The binder covers a patch of a FaeA-like protein from Yersiniaceae where helical residues, among them a tyrosine, a valine and arginines, lie beside an exposed loop. Nothing here was measured: both the structures and the effects of the mutations are computed predictions.

Target sequence: MEVLSPKKKEIRQLKQRLLYALLTLSPPLTQENELPPQHEWLSTRQLAEYINEGVYRARNLLLEMVANGDAIVSHGSVKNSLRWYPVATEQQRMVAARRKNGARTF

Starting binder sequence: NNLDEAELSDEKLIELREDALEALKHVDDDPEFVSDAIFYVNMFSDVLGDMREEFKSVQDMIDALKEVREDFSDKGKKMTDELIKKLKQ

The two are predicted to dock like this:
């Protein structure tokens, strides 16, 4: 049985917080189900501030998330920086749509 | 005003990267320090490439160096302190 070090647990938690930020703060898909323009995607600074971490650490975590298939990164630099967008599976999109409808709670 | 004498230049970033590369020339089977030095080579290259807007000021770089320092070996921490000192000159 493998025991995660405190540092590895922290990294996992930071990535979970980054994924939550990407899913909740990113602009939605267009009406045609296309990705929004990349300049509207979240910046590394925005995401770093959300998780209260430095921008270089956030960038490295986001790149690991891209490698794992949880996020995508802009084609090249947008204003000399990278931009990030979540990868939402069809099931994740369906759950989010149900939550929007269910959030009407009066 | 945090005047532009505090602005981080490409020339300074290249200089810091060369310092990290020079440190690797002194490697004598110290894998933790090798890892720390390689991290800095990559970090300064990344900043010159796709993070330039995120590191406009010297203080931006100092803040990042202080953050990454926490995970480094004793020699890596000493190297980090020297890089910070150079940035403050």
């Amino acid at each position: 049985m493998e025991v995660l070090s405190p540092k590895k647990k922290e990294i996992r938690q930071l990535k979970q917080r980054l994924l939550y930020a990407l899913l909740t703060l990113s602009p939605p898909l267009t009406q045609e189900n296309e990705l929004p323009p990349q300049h509207e995607w979240l910046s590394t600074r925005q995401l770093a501030e959300y998780i209260n971490e430095g921008v270089y650490r956030a960038r490295n975590l986001l790149l690991e998330m891209v490698a794992n298939g949880d996020a995508i990164v802009s084609h090249g630099s947008v204003k000399n920086s990278l931009r990030w967008y979540p990868v939402a599976t069809e099931q994740q999109r369906m759950v989010a749509a149900r939550r929007k409808n269910g959030a009407r709670t009066f | 005003n945090n005047l532009d004498e505090a602005e981080l230049s490409d020339e300074k970033l290249i200089e810091l990267r060369e310092d990290a590369l020079e440190a690797l020339k002194h490697v004598d089977d110290d894998p933790e320090f090798v890892s720390d030095a390689i991290f800095y080579v990559n970090m300064f290259s990344d900043v010159l490439g796709d993070m330039r807007e995120e590191f406009k000021s010297v203080q931006d770089m100092i803040d990042a160096l202080k953050e990454v320092r926490e995970d480094f070996s004793d020699k890596g921490k000493k190297m980090t302190d020297e890089l910070i000192k150079k940035l403050k000159q």

At the start, binder F39, M43 and D46 in helix 2 gather around target Y56. The binder loop that follows, D50 to F55, meets target R45, V55, Y56, R59, N80 and L82, while helix 3 reaches the edge of the site. Each mutant is made from, and compared with, the best design so far, called the reference. Mutations are always in the binder.

Q: What does E54D, in the binder's loop, do to the starting design?

A: The mutant performs about the same in silico, so the reference stays. E54 forms a salt bridge with target R45 and rests against target V55. The shorter aspartate keeps the V55 contact but trades the bridge for a backbone hydrogen bond to R45. Binder E53 also loses its backbone bond with target N80.

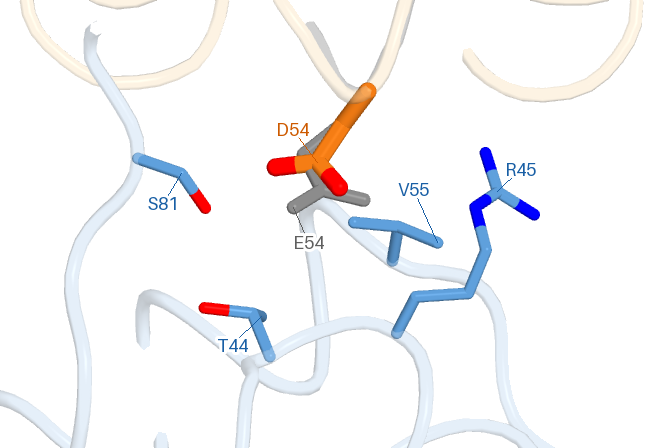
E54D is shown near target T44, R45, V55 and S81, with the old side chain gray, the new one orange and target residues blue. Here and below, any dashes link polar atoms that lie close in one sampled model; some don't hold up in repeat predictions, and the text doesn't count them.

Q: How does the binder fare with D50I in the loop and E67D in helix 3?

A: It underperforms in silico. Isoleucine still touches target L82 but cannot replace D50's salt bridge with target R59. D67 loses the hydrogen bond to the backbone of target G54 and remains near the like-charged target E53. Other contacts shift, with binder D60 gaining a bridge to target R45. Losing the R59 bridge plausibly hurts, though neither mutation is tested alone.

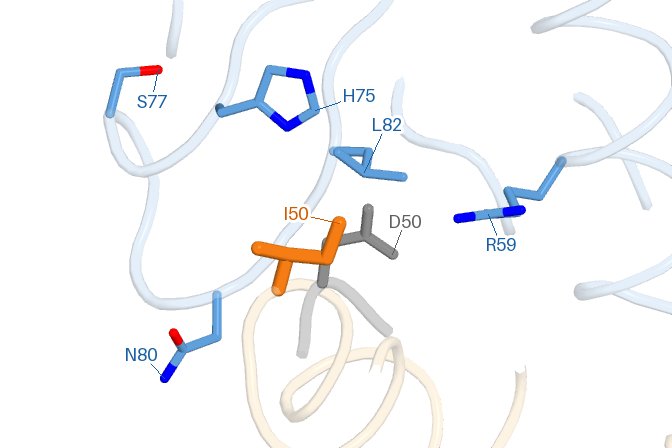
D50I is shown with target R59, H75, S77, N80 and L82.

Q: What happens when E54D is paired with E82I in helix 4?

A: This pair underperforms in silico, and its placement on the target is uncertain. Binder E82 has no steady target contact to lose. Since E54D alone makes little difference to this reference, suspicion falls on E82I or the combination, perhaps because a hydrophobic side chain replaces a charge that suits the binder's own fold.

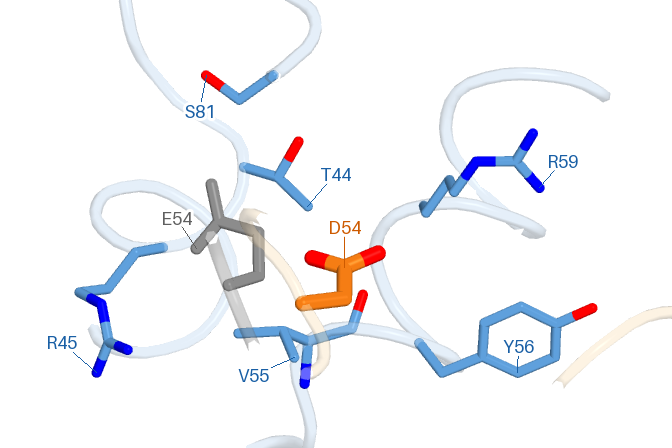
E54D, overlaid on the reference pose, is shown with target T44, R45, V55, Y56, R59 and S81.

Q: What is the effect of A37L and G49N, both in helix 2?

A: The mutant outperforms in silico and becomes the reference, so both mutations carry forward. G49 only grazes target S77, and neither new residue makes a steady target contact. Binder E54 even loses its salt bridge with target R45. The contacts do not explain the gain, which might arise within the binder itself.

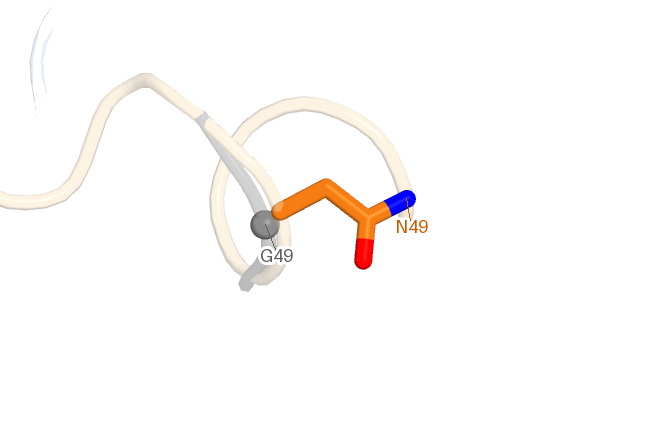
G49N is shown with no target residue near enough to draw.

Q: How do F39V in helix 2 and E53Y in the loop compare with the reference?

A: They underperform by a wide margin in silico, leaving no reliable binding arrangement. Binder F39 lies against target Y56, and valine offers less reach and no aromatic ring. Binder E53 touches target K79 and S81 and shares a backbone bond with N80, a polar setting that may not suit a bulky tyrosine. Either mutation could be responsible.

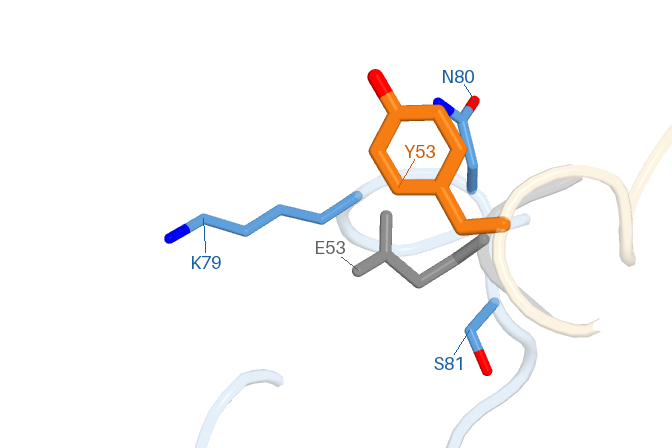
E53Y is shown with target K79, N80 and S81.

Q: What comes of N42H in helix 2 together with D50S?

A: The result underperforms in silico. Position 42 only brushes target Y56, whether asparagine or histidine. Serine at 50 keeps the contact with target L82 but has no charge to pair with target R59. That loss is the likelier cause, and new contacts from binder E54 to target T44 and binder D60 to target R45 apparently do not make up for it.

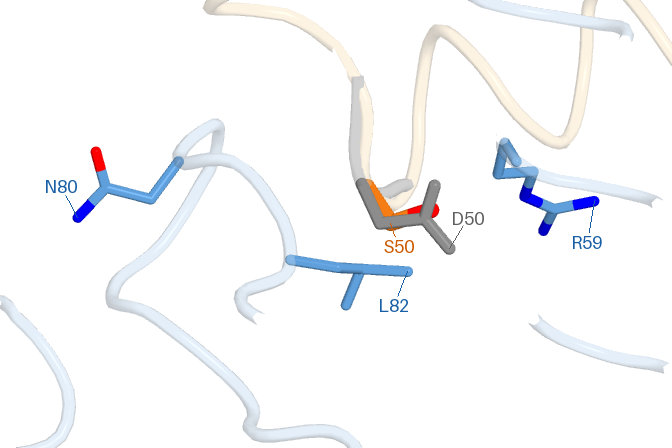
D50S is shown with target R59, N80 and L82.

Q: Where do R52P in the loop and E67Q in helix 3 leave the design?

A: It underperforms severely in silico and cannot be placed with confidence. Binder R52 touches target N80 and bonds with it backbone to backbone. Proline lacks the amide hydrogen and restricts the backbone, so it could disrupt this pairing. Glutamine at 67 removes a charge close to target E53, which seems harmless in principle, but the two effects cannot be separated.

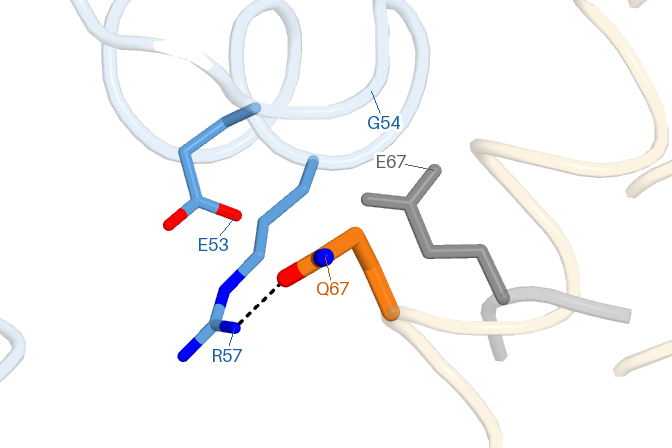
E67Q is shown with target E53, G54 and R57.

Q: What does D50E do on its own?

A: It underperforms in silico. Glutamate keeps both the salt bridge with target R59 and the contact with target L82, so the contacts do not account for the drop. Charge alone appears insufficient here, and aspartate's shorter, less flexible side chain may fit the loop better.

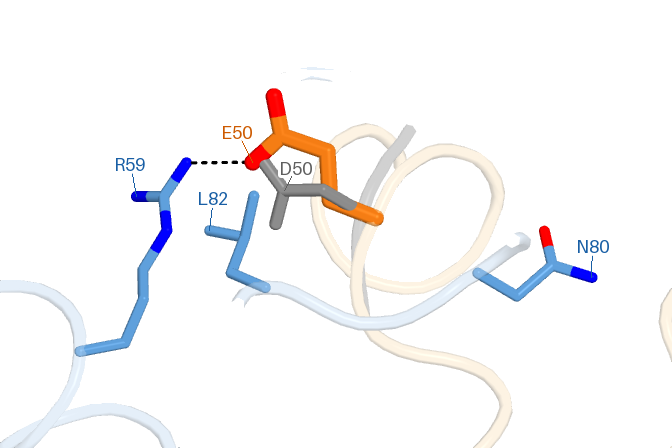
D50E is shown with target R59, N80 and L82.

Q: How does the binder respond to A23S in helix 1 and F72L in the loop after helix 3?

A: This mutant outperforms in silico, and both mutations enter the reference. Neither position has a steady target contact before or after. The only gain at the interface is that binder E54 now touches target T44. A small adjustment of the binder's fold is possible, but it cannot be assigned to either mutation.

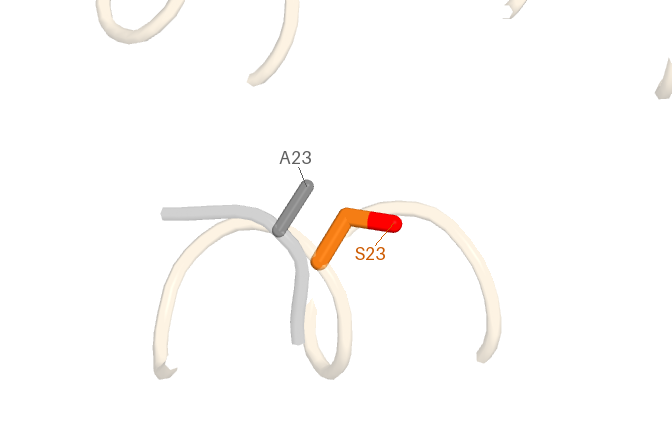
A23S is shown with no target residue within drawing range.

Q: What follows from combining R52A with E67S?

A: The combination heavily underperforms in silico, with no dependable model of the complex. In this reference, binder E67 makes only glancing contact with target G54, whereas R52 lies against target N80 and pairs with its backbone. Alanine can still form backbone bonds, so if position 52 is the cause, arginine's long side chain probably matters too.

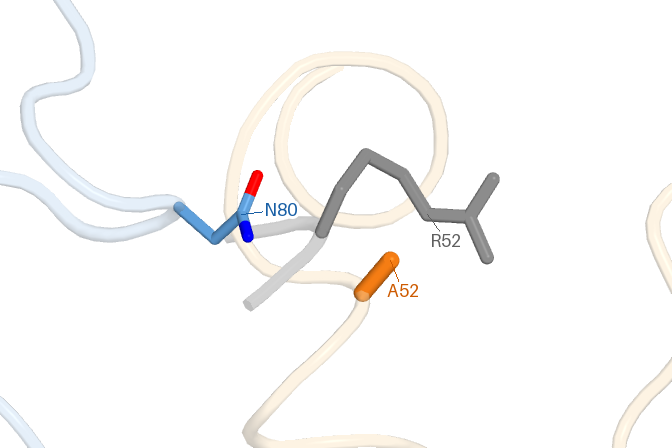
R52A is shown with target N80.

Q: What about the loop mutations D50F and E54T?

A: In silico the mutant underperforms sharply, and its position on the target is unresolved. Binder D50 pairs with target R59, while E54 touches target T44, R45 and V55 and hydrogen-bonds to R45 through its backbone. A bulky ring and a branched threonine remove both acids from beside these arginines, probably weakening the predicted attraction.

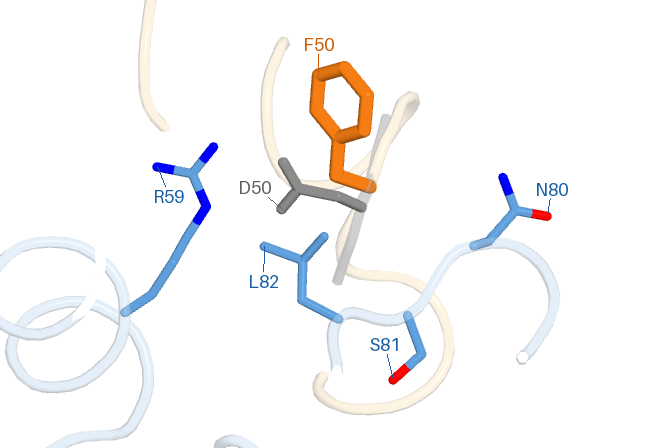
D50F, overlaid on the reference pose, is shown with target R59, N80, S81 and L82.

Q: How does E54D fare in the current reference?

A: Here it outperforms in silico and is carried forward. Aspartate gives up the contact with target T44, keeps V55 and the backbone bond to R45, and adds a hydrogen bond to R45's own backbone. Binder D50 gains a backbone pairing with target L82, and binder E53 a backbone bond to target S81. The shorter side chain seems to let the loop settle closer. The same mutation is neutral in the starting design, so its value depends on the surrounding sequence.

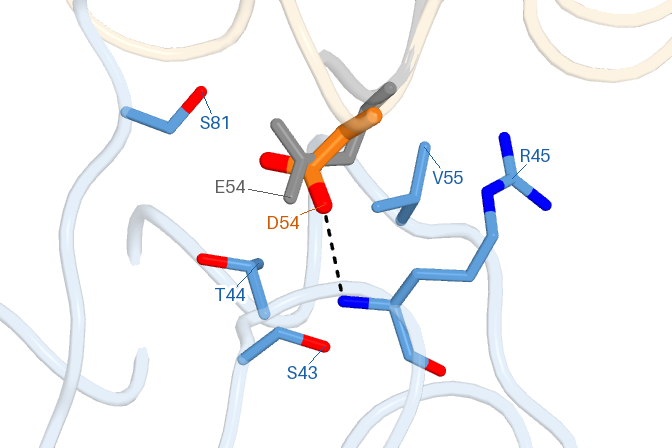
E54D is shown with target S43, T44, R45, V55 and S81.

Q: What results from M51N in the loop along with E67D?

A: The mutant underperforms markedly in silico and has no trustworthy docked position. Binder M51 nestles against target V55, Y56 and R59 while its backbone pairs with N80. A short, polar asparagine would fill that largely nonpolar space poorly. D67 keeps a negative charge near target E53 and may contribute as well.

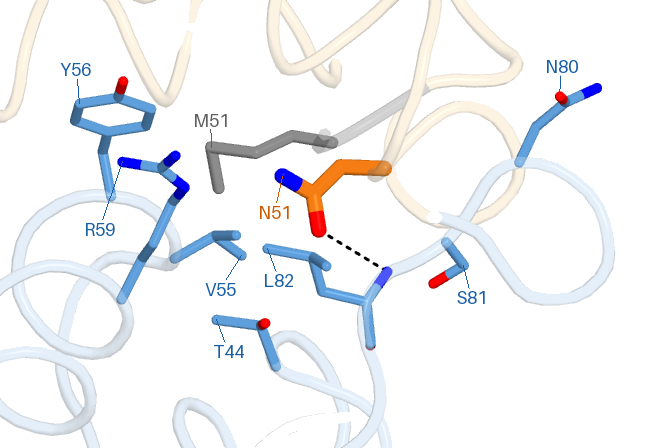
M51N is shown with target T44, V55, Y56, R59, N80, S81 and L82.

Q: What is the outcome of R52A with D60S in helix 3?

A: Together they underperform greatly in silico, leaving the binding mode in doubt. Alanine strips away the side chain beside target N80, and serine cannot maintain binder D60's salt bridge with target R45. Every mutant that replaces R52 does poorly, which suggests keeping it, although each also carries another mutation.

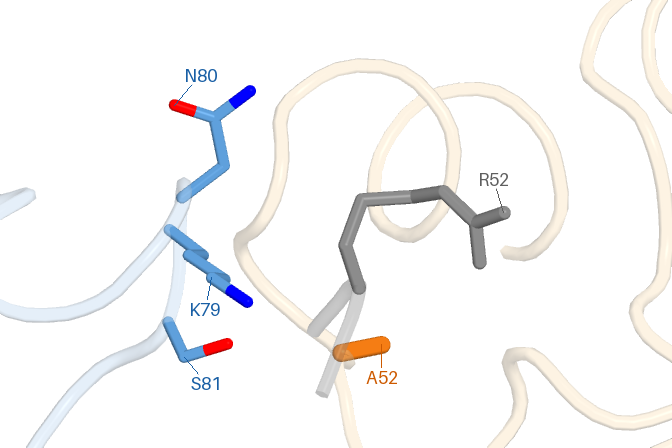
R52A, overlaid on the reference pose, is shown with target K79, N80 and S81.

Q: How do F39Y and M43A, both in helix 2, affect the design?

A: It underperforms by a long way in silico, and no convincing complex emerges. Both original residues press against target Y56. Alanine removes most of methionine's nonpolar surface, and tyrosine adds a hydroxyl that may be hard to accommodate. Either could loosen the cover over Y56.

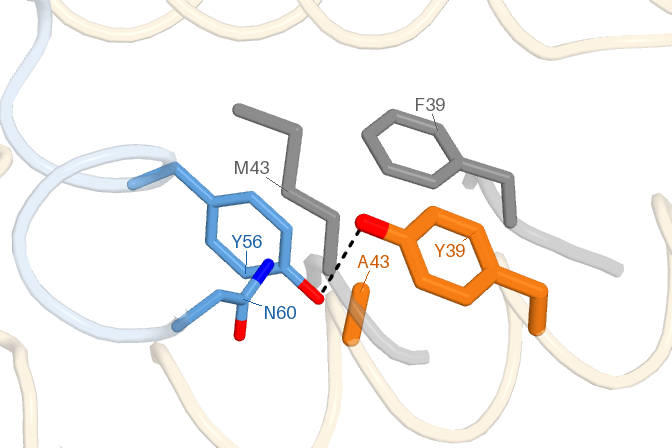
F39Y and M43A are shown with target Y56 and N60.

Q: What happens with N49Q in helix 2 and D60Y in helix 3?

A: This mutant underperforms drastically in silico, with its placement again uncertain. Binder N49 is only marginally in touch with target N80, whereas D60 forms a salt bridge with target R45. A large, neutral tyrosine cannot keep that bridge and is the more obvious suspect, though N49Q is not cleared.

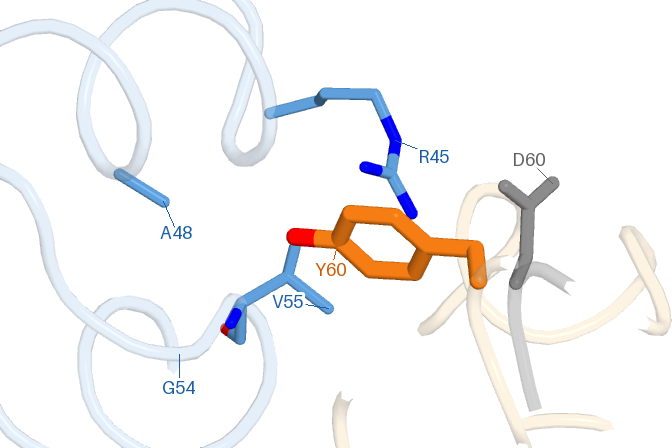
D60Y, overlaid on the reference pose, is shown with target R45, A48, G54 and V55.

Q: What does L65M in helix 3 do?

A: It underperforms by a large margin in silico. Neither leucine nor methionine here contacts the target steadily. Even so, binder E53 loses its bond to target S81 while gaining a contact with N80, binder D54 loses its bond to the backbone of target R45, and binder D60 loses its bridge to R45. Leucine may support the internal packing that holds these residues in position.

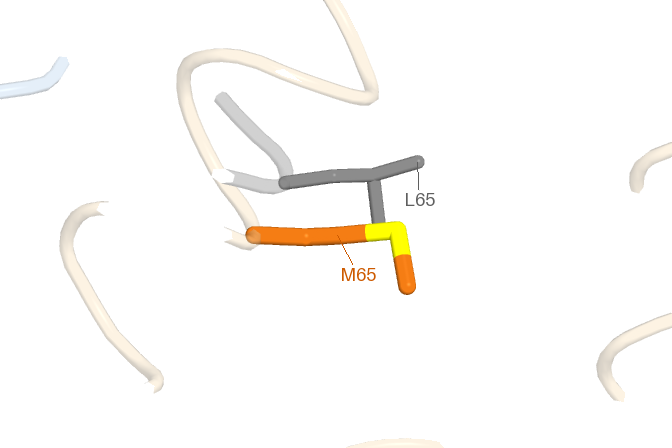
L65M is shown with no target residue close enough to draw.

The best design overall carries A23S, A37L, G49N, E54D and F72L. It far outperforms the starting design in silico, and its interface is predicted with confidence.

Final binder sequence: NNLDEAELSDEKLIELREDALESLKHVDDDPEFVSDLIFYVNMFSDVLNDMREDFKSVQDMIDALKEVREDLSDKGKKMTDELIKKLKQ

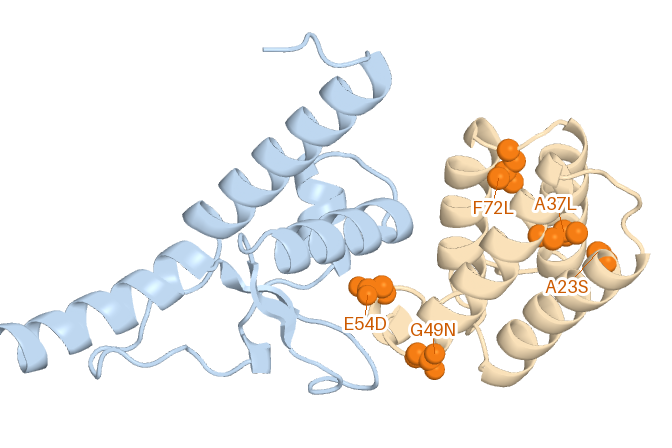
The final complex is shown with the target pale blue, the binder pale orange and the side chains that differ from the start as orange spheres.

For this target, the predictions favor nonpolar cover over target V55 and Y56, supplied by binder F39, M43, M51 and F55. They favor acids beside the arginines: binder D46 and D50 at target R59, and binder D54 and D60 at target R45. Aspartate is preferred to glutamate at 50 and, in the improved background, at 54. Binder residues 50 to 53 should keep their backbone bonds with target N80 to L82, with arginine retained at 52.

The predictions argue against removing those acids, shrinking the nonpolar side chains or making them polar, and putting proline or bulky rings at 50, 52 or 53, although most of this evidence comes from paired mutations. Positions away from the target matter too: the models favor keeping L65, and four of the five retained mutations make no steady target contact when introduced.